# A minibinder for the glycine cleavage H protein

Let's begin with a phenylalanine, the one aromatic residue in a site rich in valines and acidic side chains. It belongs to our target, the lipoyl-binding domain of glycine cleavage system H protein from Neisseria meningitidis serogroup B. All structures here are models, so every effect on binding is a prediction rather than a measurement.

The target sequence: TITVGITHHAQELLGDIVFVELPEVGANLAAEEQAGVVESVKAASDVYAPIAGEVVAVNEDLPSAPETANSDPYGAGWFFKLK

The starting binder: SEARELRERERLVVRLLIRALRDFLEDVHDGRLRGSLEELQEELERRAERALRRIVEEEGLDGVEIEVVMVVYEDGDGEVKVAIRKIRVRRRNQ

Computed backbone of the complex, before any changes:
């Protein structure tokens, strides 16, 4: 099981994140398939599955607090998990 | 599928709504729009409602309901920021 998110560098480049869209739990994703979207007021970035797998968890708190991806990208700002 | 179509509509609404959020923040940061967080929140909500009406008309989204919750907040450095707390697009009345 791997945890997918964005890096500190990516959140710096995006700036203040205003919206995050996550995949559905149970979705089967191919490698490099688009799994979600991160939007700031200045830029948008697709989030891709790094490997093929099933989405087994999503961060249910993140869509209601997207700025967490800026403040804690490696902790509370995680996006989804694949197995 | 219906779920995929609704998700695509949500993405479109967000993309277009973000233009209004950007304009709002520029007005705040440039000093054209001033006030308490409550006053700024009310203005953001007014702007968002106008933008949503235009989006529905221009993109032909008759028959959907759009629920959006947004907030204005200050970050740890005291800068005014915005975030979308919730967005849901669903088919109106079945």
């Amino acid at each position: 099981t791997i945890t997918v998110g964005i890096t500190h560098h990516a959140q710096e480049l995006l700036g203040d994140i205003v919206f995050v869209e996550l995949p559905e739990v149970g979705a089967n994703l191919a490698a490099e398939e688009q799994a979600g979207v991160v939007e700031s007021v200045k830029a948008a970035s697709d989030v891709y599955a790094p490997i093929a797998g099933e989405v087994v968890a999503v961060n249910e708190d993140l869509p209601s607090a997207p700025e967490t991806a800026n403040s804690d990208p490696y902790g509370a700002g995680w996006f989804f998990k694949l197995k | 599928s219906e779920a995929r179509e609704l998700r695509e509509r949500e993405r479109l609404v967000v993309r277009l709504l973000i233009r209004a959020l950007r304009d709002f923040l520029e007005d705040v940061h440039d000093g054209r729009l001033r006030g308490s967080l409550e006053e700024l929140q009310e203005e953001l909500e007014r702007r968002a409602e106008r933008a949503l009406r235009r989006i529905v008309e221009e993109e032909g989204l008759d028959g959907v309901e759009i629920e959006v919750v947004m907030v204005v907040y200050e970050d740890g450095d005291g800068e005014v920021k915005v975030a979308i707390r919730k967005i849901r697009v669903r088919r109106r009345n079945q």

That phenylalanine is target F19, and binder V14 and I87 rest against it. On the binder's first helix, I18 meets target V18 and E39, R7 pairs with target E21 and E24, and R11 also pairs with E21.

On the binder's second strand, I84 makes a backbone hydrogen bond to target V18, while K81, A83 and R85 meet target D16, P66 and S64, respectively. Target E67 forms a salt bridge with binder R85 and touches Y73 of the binder's first strand.

Each mutant is made from the working design, the best binder so far.

## The first helix and target E21

We start with E to R at position 8 and R to L at position 9. Predicted affinity stays about the same. Neither original helix residue has a steady contact with the target, and the mutant cannot be placed reliably, so its contacts are unknown. We keep the starting design.

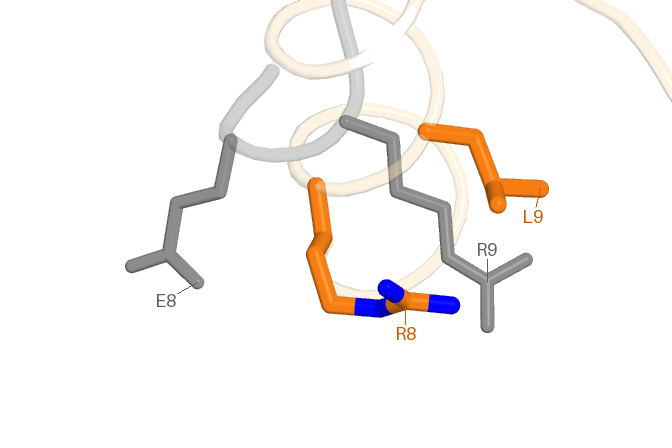
E to R at 8 and R to L at 9, with old side chains gray and new ones orange; target residues, blue in these close-ups, are too distant to appear here. Throughout, dashed lines are the polar contacts of just the one model drawn; the discussion ignores those that don't recur across predictions.

Next come E to K at position 10 and V to F at position 64, and predicted affinity rises. Binder E10 has no steady partner, whereas K10 forms a salt bridge with target E21. Binder R7 loses its own bridge to E21, and R11 gains contact with target V37. Binder position 64, in the first strand, stays off the interface. A positive charge plausibly suits this acidic patch, but we cannot credit either edit alone. Both enter the working design.

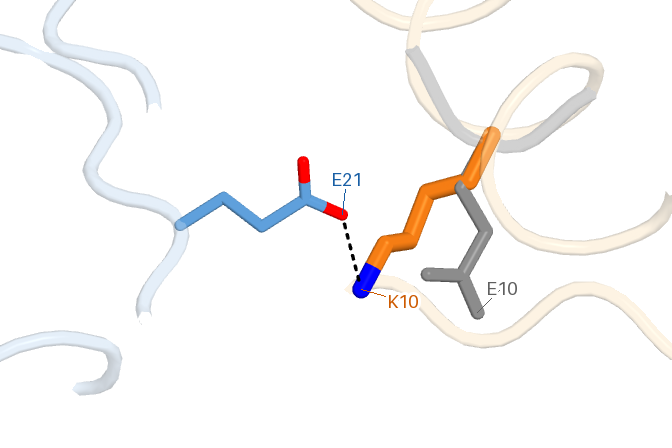
E to K at 10, with target E21.

With H to F at position 29, V to R at position 56 and E to R at position 79, predicted affinity is essentially unchanged. These sit in the first helix, second helix and second strand, and none holds a target contact before or after. Only a little packing shifts elsewhere, and we leave the edits behind.

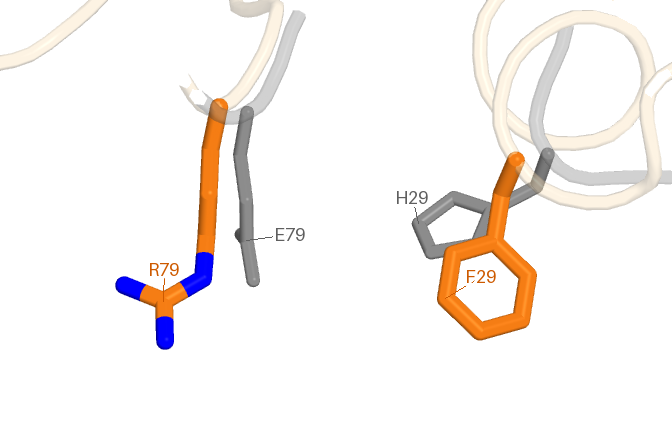
H to F at 29 and E to R at 79, with no target residue near enough to draw.

Now take R to N at position 11 and R to L at position 15. This mutant is predicted to bind far worse. In the working design, R11 pairs with target E21 and lies against V37, while R15 pairs with target E39. The mutant has no dependable pose, but neutral side chains cannot make those salt bridges, which may explain the loss.

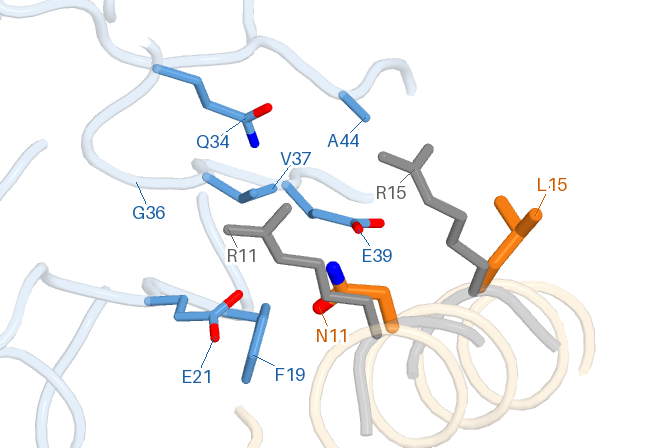
R to N at 11 and R to L at 15, with target residues including E21, V37 and E39.

## Helix and strand around target F19

Combine V to W at position 14 with I to Y at position 84, and predicted affinity falls sharply. Binder V14 normally touches target F19, and the I84 backbone bonds to target V18. Two large rings may crowd this close approach, although the mutant's placement is too uncertain to confirm that.

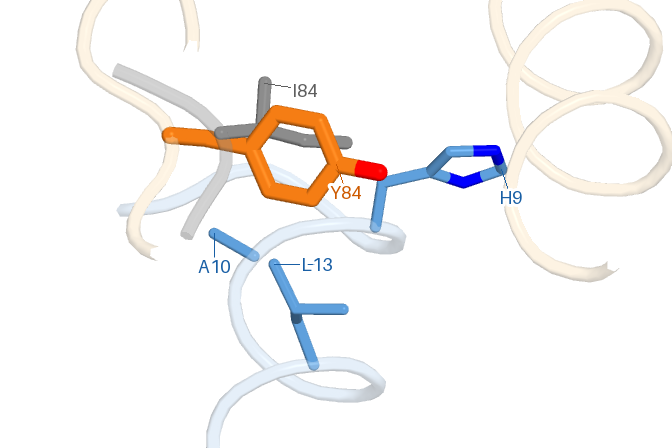
I to Y at 84, with the old binder laid onto the new pose and target H9, A10 and L13 drawn.

The next mutant carries K to Y at position 10, V to I at position 14 and R to S at position 85. It is predicted to bind much worse. The original residues meet target E21, F19 and E67, respectively, and binder R85 also bonds to the target S64 backbone. No reliable pose emerges. Removing two positive charges is a plausible cost, though the larger residue at 14 could contribute.

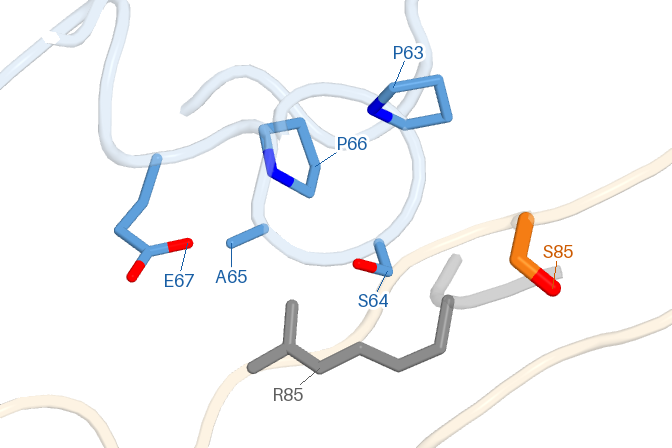
R to S at 85, with target P63 through E67.

Predicted affinity falls with R to Y at position 11 and I to W at position 87. Tyrosine cannot reproduce the salt bridge from binder R11 to target E21, and tryptophan may fit poorly where I87 meets target F19. Both ideas are inferences from the old contacts, since the new arrangement is uncertain.

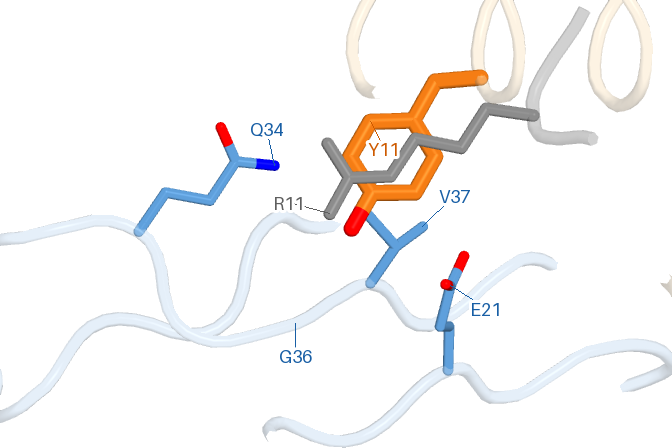
R to Y at 11, with target E21, Q34, G36 and V37.

What about R to L at position 15, K to I at position 81 and R to K at position 85? Predicted affinity falls a long way. The old side chains form salt bridges with target E39, D16 and E67, respectively. Two charges disappear, and the third moves to a shorter side chain with fewer hydrogen-bond donors. That may weaken the match to this acidic surface, but we have no trustworthy pose to inspect.

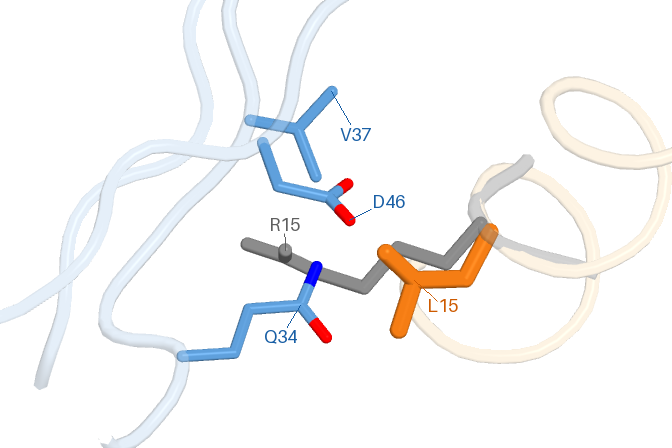
R to L at 15, with the old binder laid onto the new pose and target Q34, V37 and D46 drawn.

A mutant with K to N at position 10 and I to Y at position 84 is predicted to bind far worse. It removes the charge that pairs with target E21, changes the residue whose backbone bonds to target V18, and cannot be placed with confidence. Tyrosine at 84 now features in two large losses, which makes it suspect without isolating it.

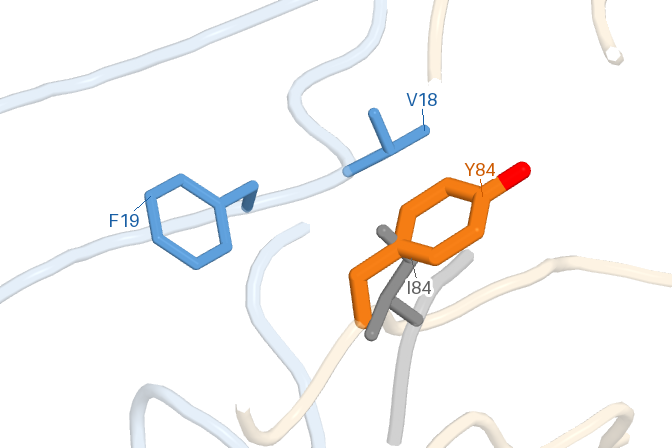
I to Y at 84, with target V18 and F19.

Now consider K to R at position 10, L to I at position 61 and I to A at position 87. Predicted affinity falls. Binder R10 keeps the bridge to target E21 and adds packing, while loop position 61 stays away from the target. Binder A87 only grazes target F19, where isoleucine sits against it. Elsewhere, binder R7 loses contact with target E21, and R22 gains target V41. These mixed changes single out no cause, and the working design stands.

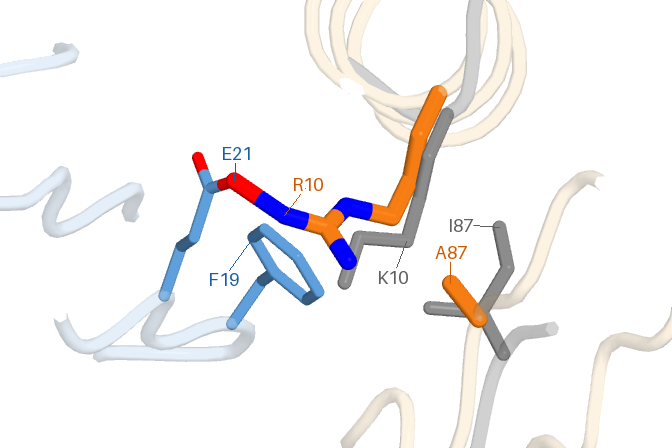
K to R at 10 and I to A at 87, with target F19 and E21.

## The strands and target P66 and E67

Here we have R to L at position 22, V to W at position 82 and A to L at position 83. The mutant is predicted to bind worse. Binder position 22 merely brushes target V41 either way. Binder W82 makes fuller contact with target V18, and L83 reaches V18 while retaining target P66. But the binder helix changes partners: R11 trades its bridge to target E21 for D46, and I18 leaves target E39. Extra local packing may come at the expense of the wider fit.

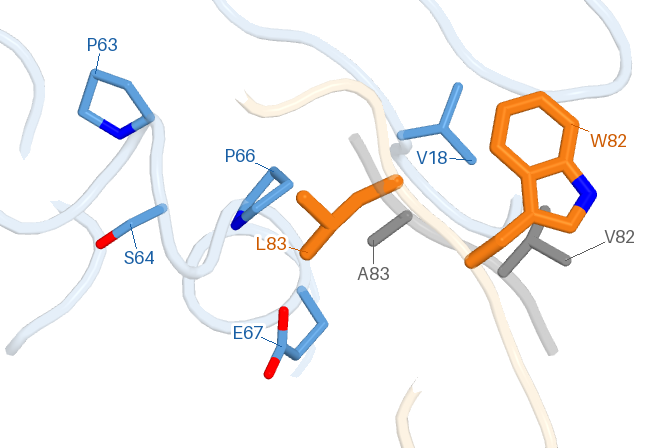
A to L at 83 and V to W at 82, with target residues including V18 and P66.

For R to I at position 15 with A to K at position 83, predicted affinity holds about level. Binder K83 keeps the contact with target P66 and adds a salt bridge to E67. Binder position 15 loses its bridge to target E39, and R11 switches from target E21 to E39. Gains and losses may cancel, and neither edit is kept.

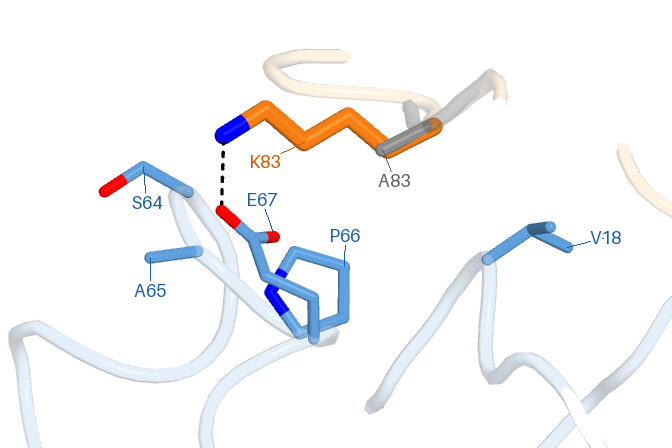
A to K at 83, with target residues including P66 and E67.

Put together R to I at position 15, Y to P at position 73 and K to A at position 81, and predicted affinity falls steeply. The original residues contact target E39, E67 and D16, respectively; the new pose is unreliable. Because the previous mutant tolerates I15, suspicion leans toward the other edits. Proline lacks a backbone hydrogen-bond donor and may disrupt the first strand, while alanine cannot pair with target D16.

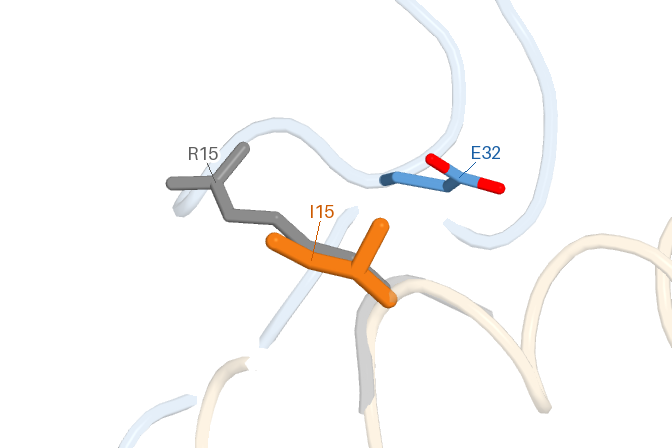
R to I at 15, with the old binder laid onto the new pose and target E32 drawn.

## The first helix, from target E21 to V41

With K to E at position 10 and I to A at position 87, predicted affinity hardly moves. Binder E10 gives up the bridge to target E21, but R7 takes it back, perhaps compensating. Binder A87 again only skims target F19. So neither K10 nor I87 looks indispensable, and lost packing at 87 cannot by itself explain the earlier fall with alanine. We retain the working design.

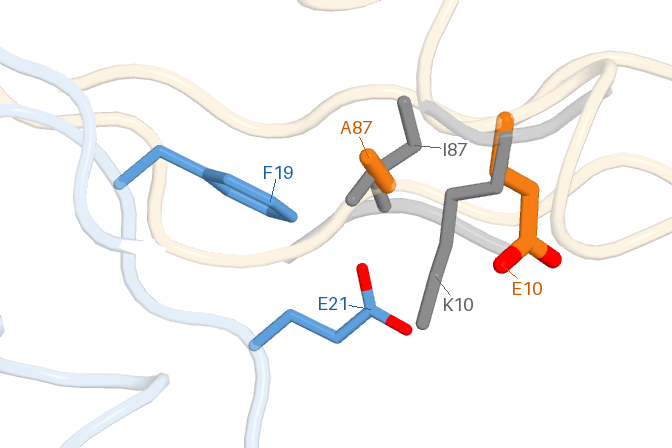
K to E at 10 and I to A at 87, with target F19 and E21.

Next are I to Y at position 18 and I to D at position 84, which bring a large fall in predicted affinity. Binder I18 nestles among target V18, E39 and V41, where tyrosine may be too bulky. Aspartate favors strands poorly and brings a negative charge toward an acidic target, so it may unsettle the backbone bond to target V18. Without a reliable pose, both explanations remain tentative.

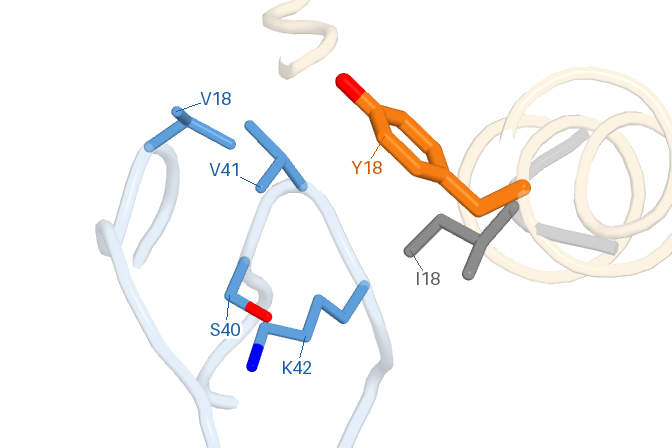
I to Y at 18, with the old binder laid onto the new pose and target V18, S40, V41 and K42 drawn.

Now take D to A at position 27, H to F at position 29 and E to R at position 79. This mutant is predicted to bind better. None of the old residues has a steady contact, and A27 and R79 still have none, but F29 settles against target D16, V18 and V41. Binder L25 and E26 also reach target V41, while K81 lets go of target D16.

Recall that F29 and R79, alongside arginine at 56, give neither a contact nor a predicted gain. The ring's packing therefore depends on context, perhaps on alanine favoring the helix or removing a negative charge. All three edits join the working design.

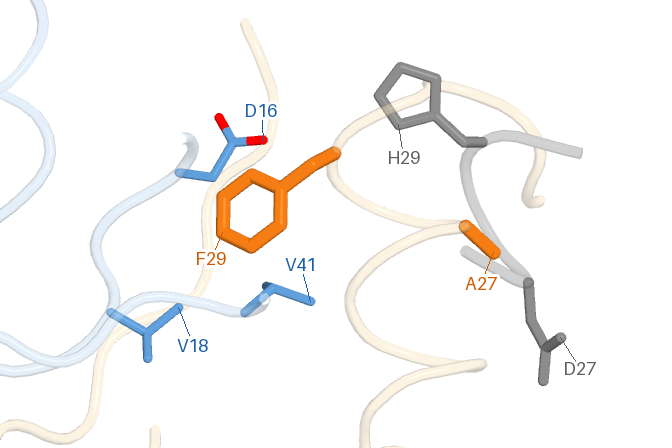
H to F at 29 and D to A at 27, with the old binder laid onto the new pose and target D16, V18 and V41 drawn.

## Around the rim of the interface

With R to L at position 9 and G to Q at position 35, predicted affinity rises. One sits in the first helix and the other in a loop, and neither steadily touches the target before or after. The contacts do not explain this gain. We carry both edits forward.

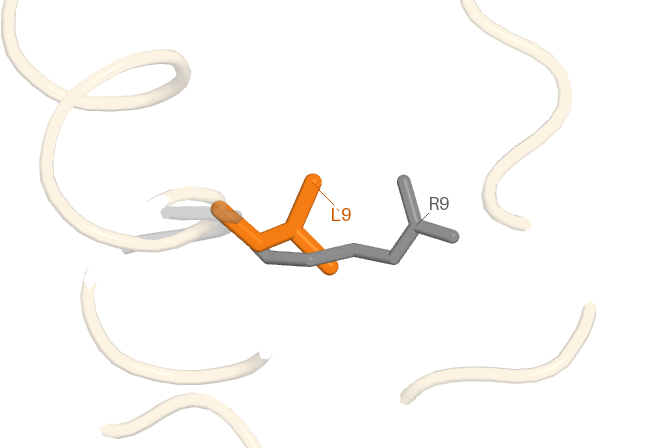
R to L at 9, with no target residue near enough to draw.

Then come Y to K at position 73 and K to R at position 81, leaving predicted affinity much as it is. Both old residues lie against target E67, with Y73 also hydrogen-bonding to it. Binder K73 instead forms a salt bridge with E67 and bonds to the target S64 backbone, a bond that binder R85 loses. Binder R81 keeps target E67 and adds a salt bridge to D16 and a hydrogen bond to N70. Such polar contacts compete with water, which may limit their value. Neither edit is kept.

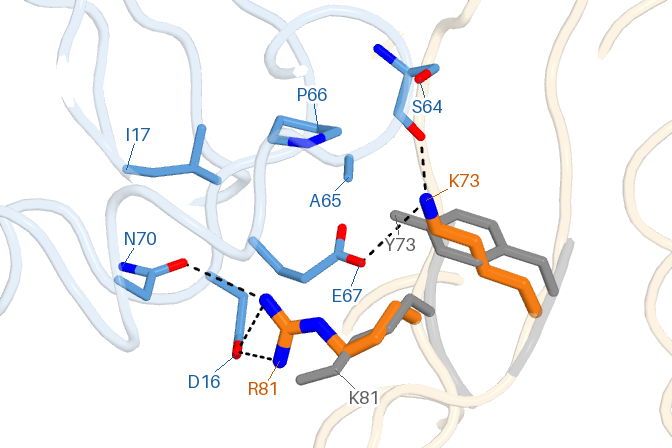
Y to K at 73 and K to R at 81, with target residues including D16, S64, E67 and N70.

## The whole interface

The best design overall carries L9, K10, A27, F29, Q35, F64 and R79. It is predicted to bind far better than the start, with moderate confidence in the modeled interface.

Its sequence: SEARELRELKRLVVRLLIRALRDFLEAVFDGRLRQSLEELQEELERRAERALRRIVEEEGLDGFEIEVVMVVYEDGDGRVKVAIRKIRVRRRNQ

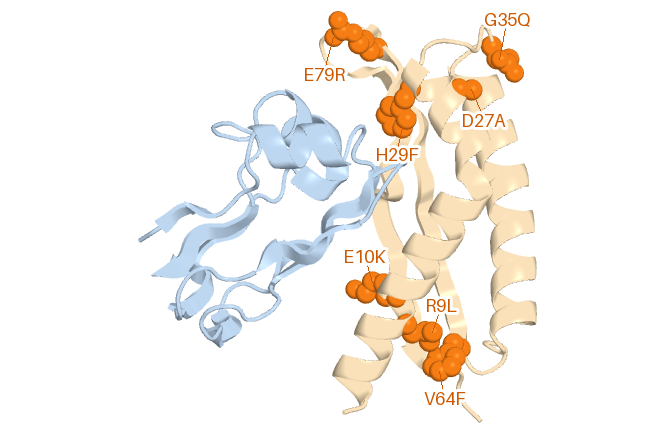
The final complex, with the target pale blue, the binder pale orange and side chains that differ from the start as orange spheres.

So what does this target want? The predictions favor a hydrophobic center, with binder V14, I84 and I87 against target F19, binder I18 against target V18 and V41, and the backbone at 84 bonded to target V18. In a suitable context, binder F29 and L25 extend that packing around target V41.

Around this center, they favor positive charge facing target E21, supplied here by binder K10 and R11, although R7 seems able to stand in for K10. On the binder strands, alanine at 83 suffices against target P66, while hydrogen-bond donors at 73 and 85 suit target E67 and S64. Extra salt bridges do not reliably raise predicted affinity.

The predictions disfavor combinations that put large aromatics at binder positions 14, 18, 84 or 87, put proline at 73 or aspartate at 84, or strip several positive charges from the interface. Because those edits come in groups, each warning is firmer for the combination than for any single residue.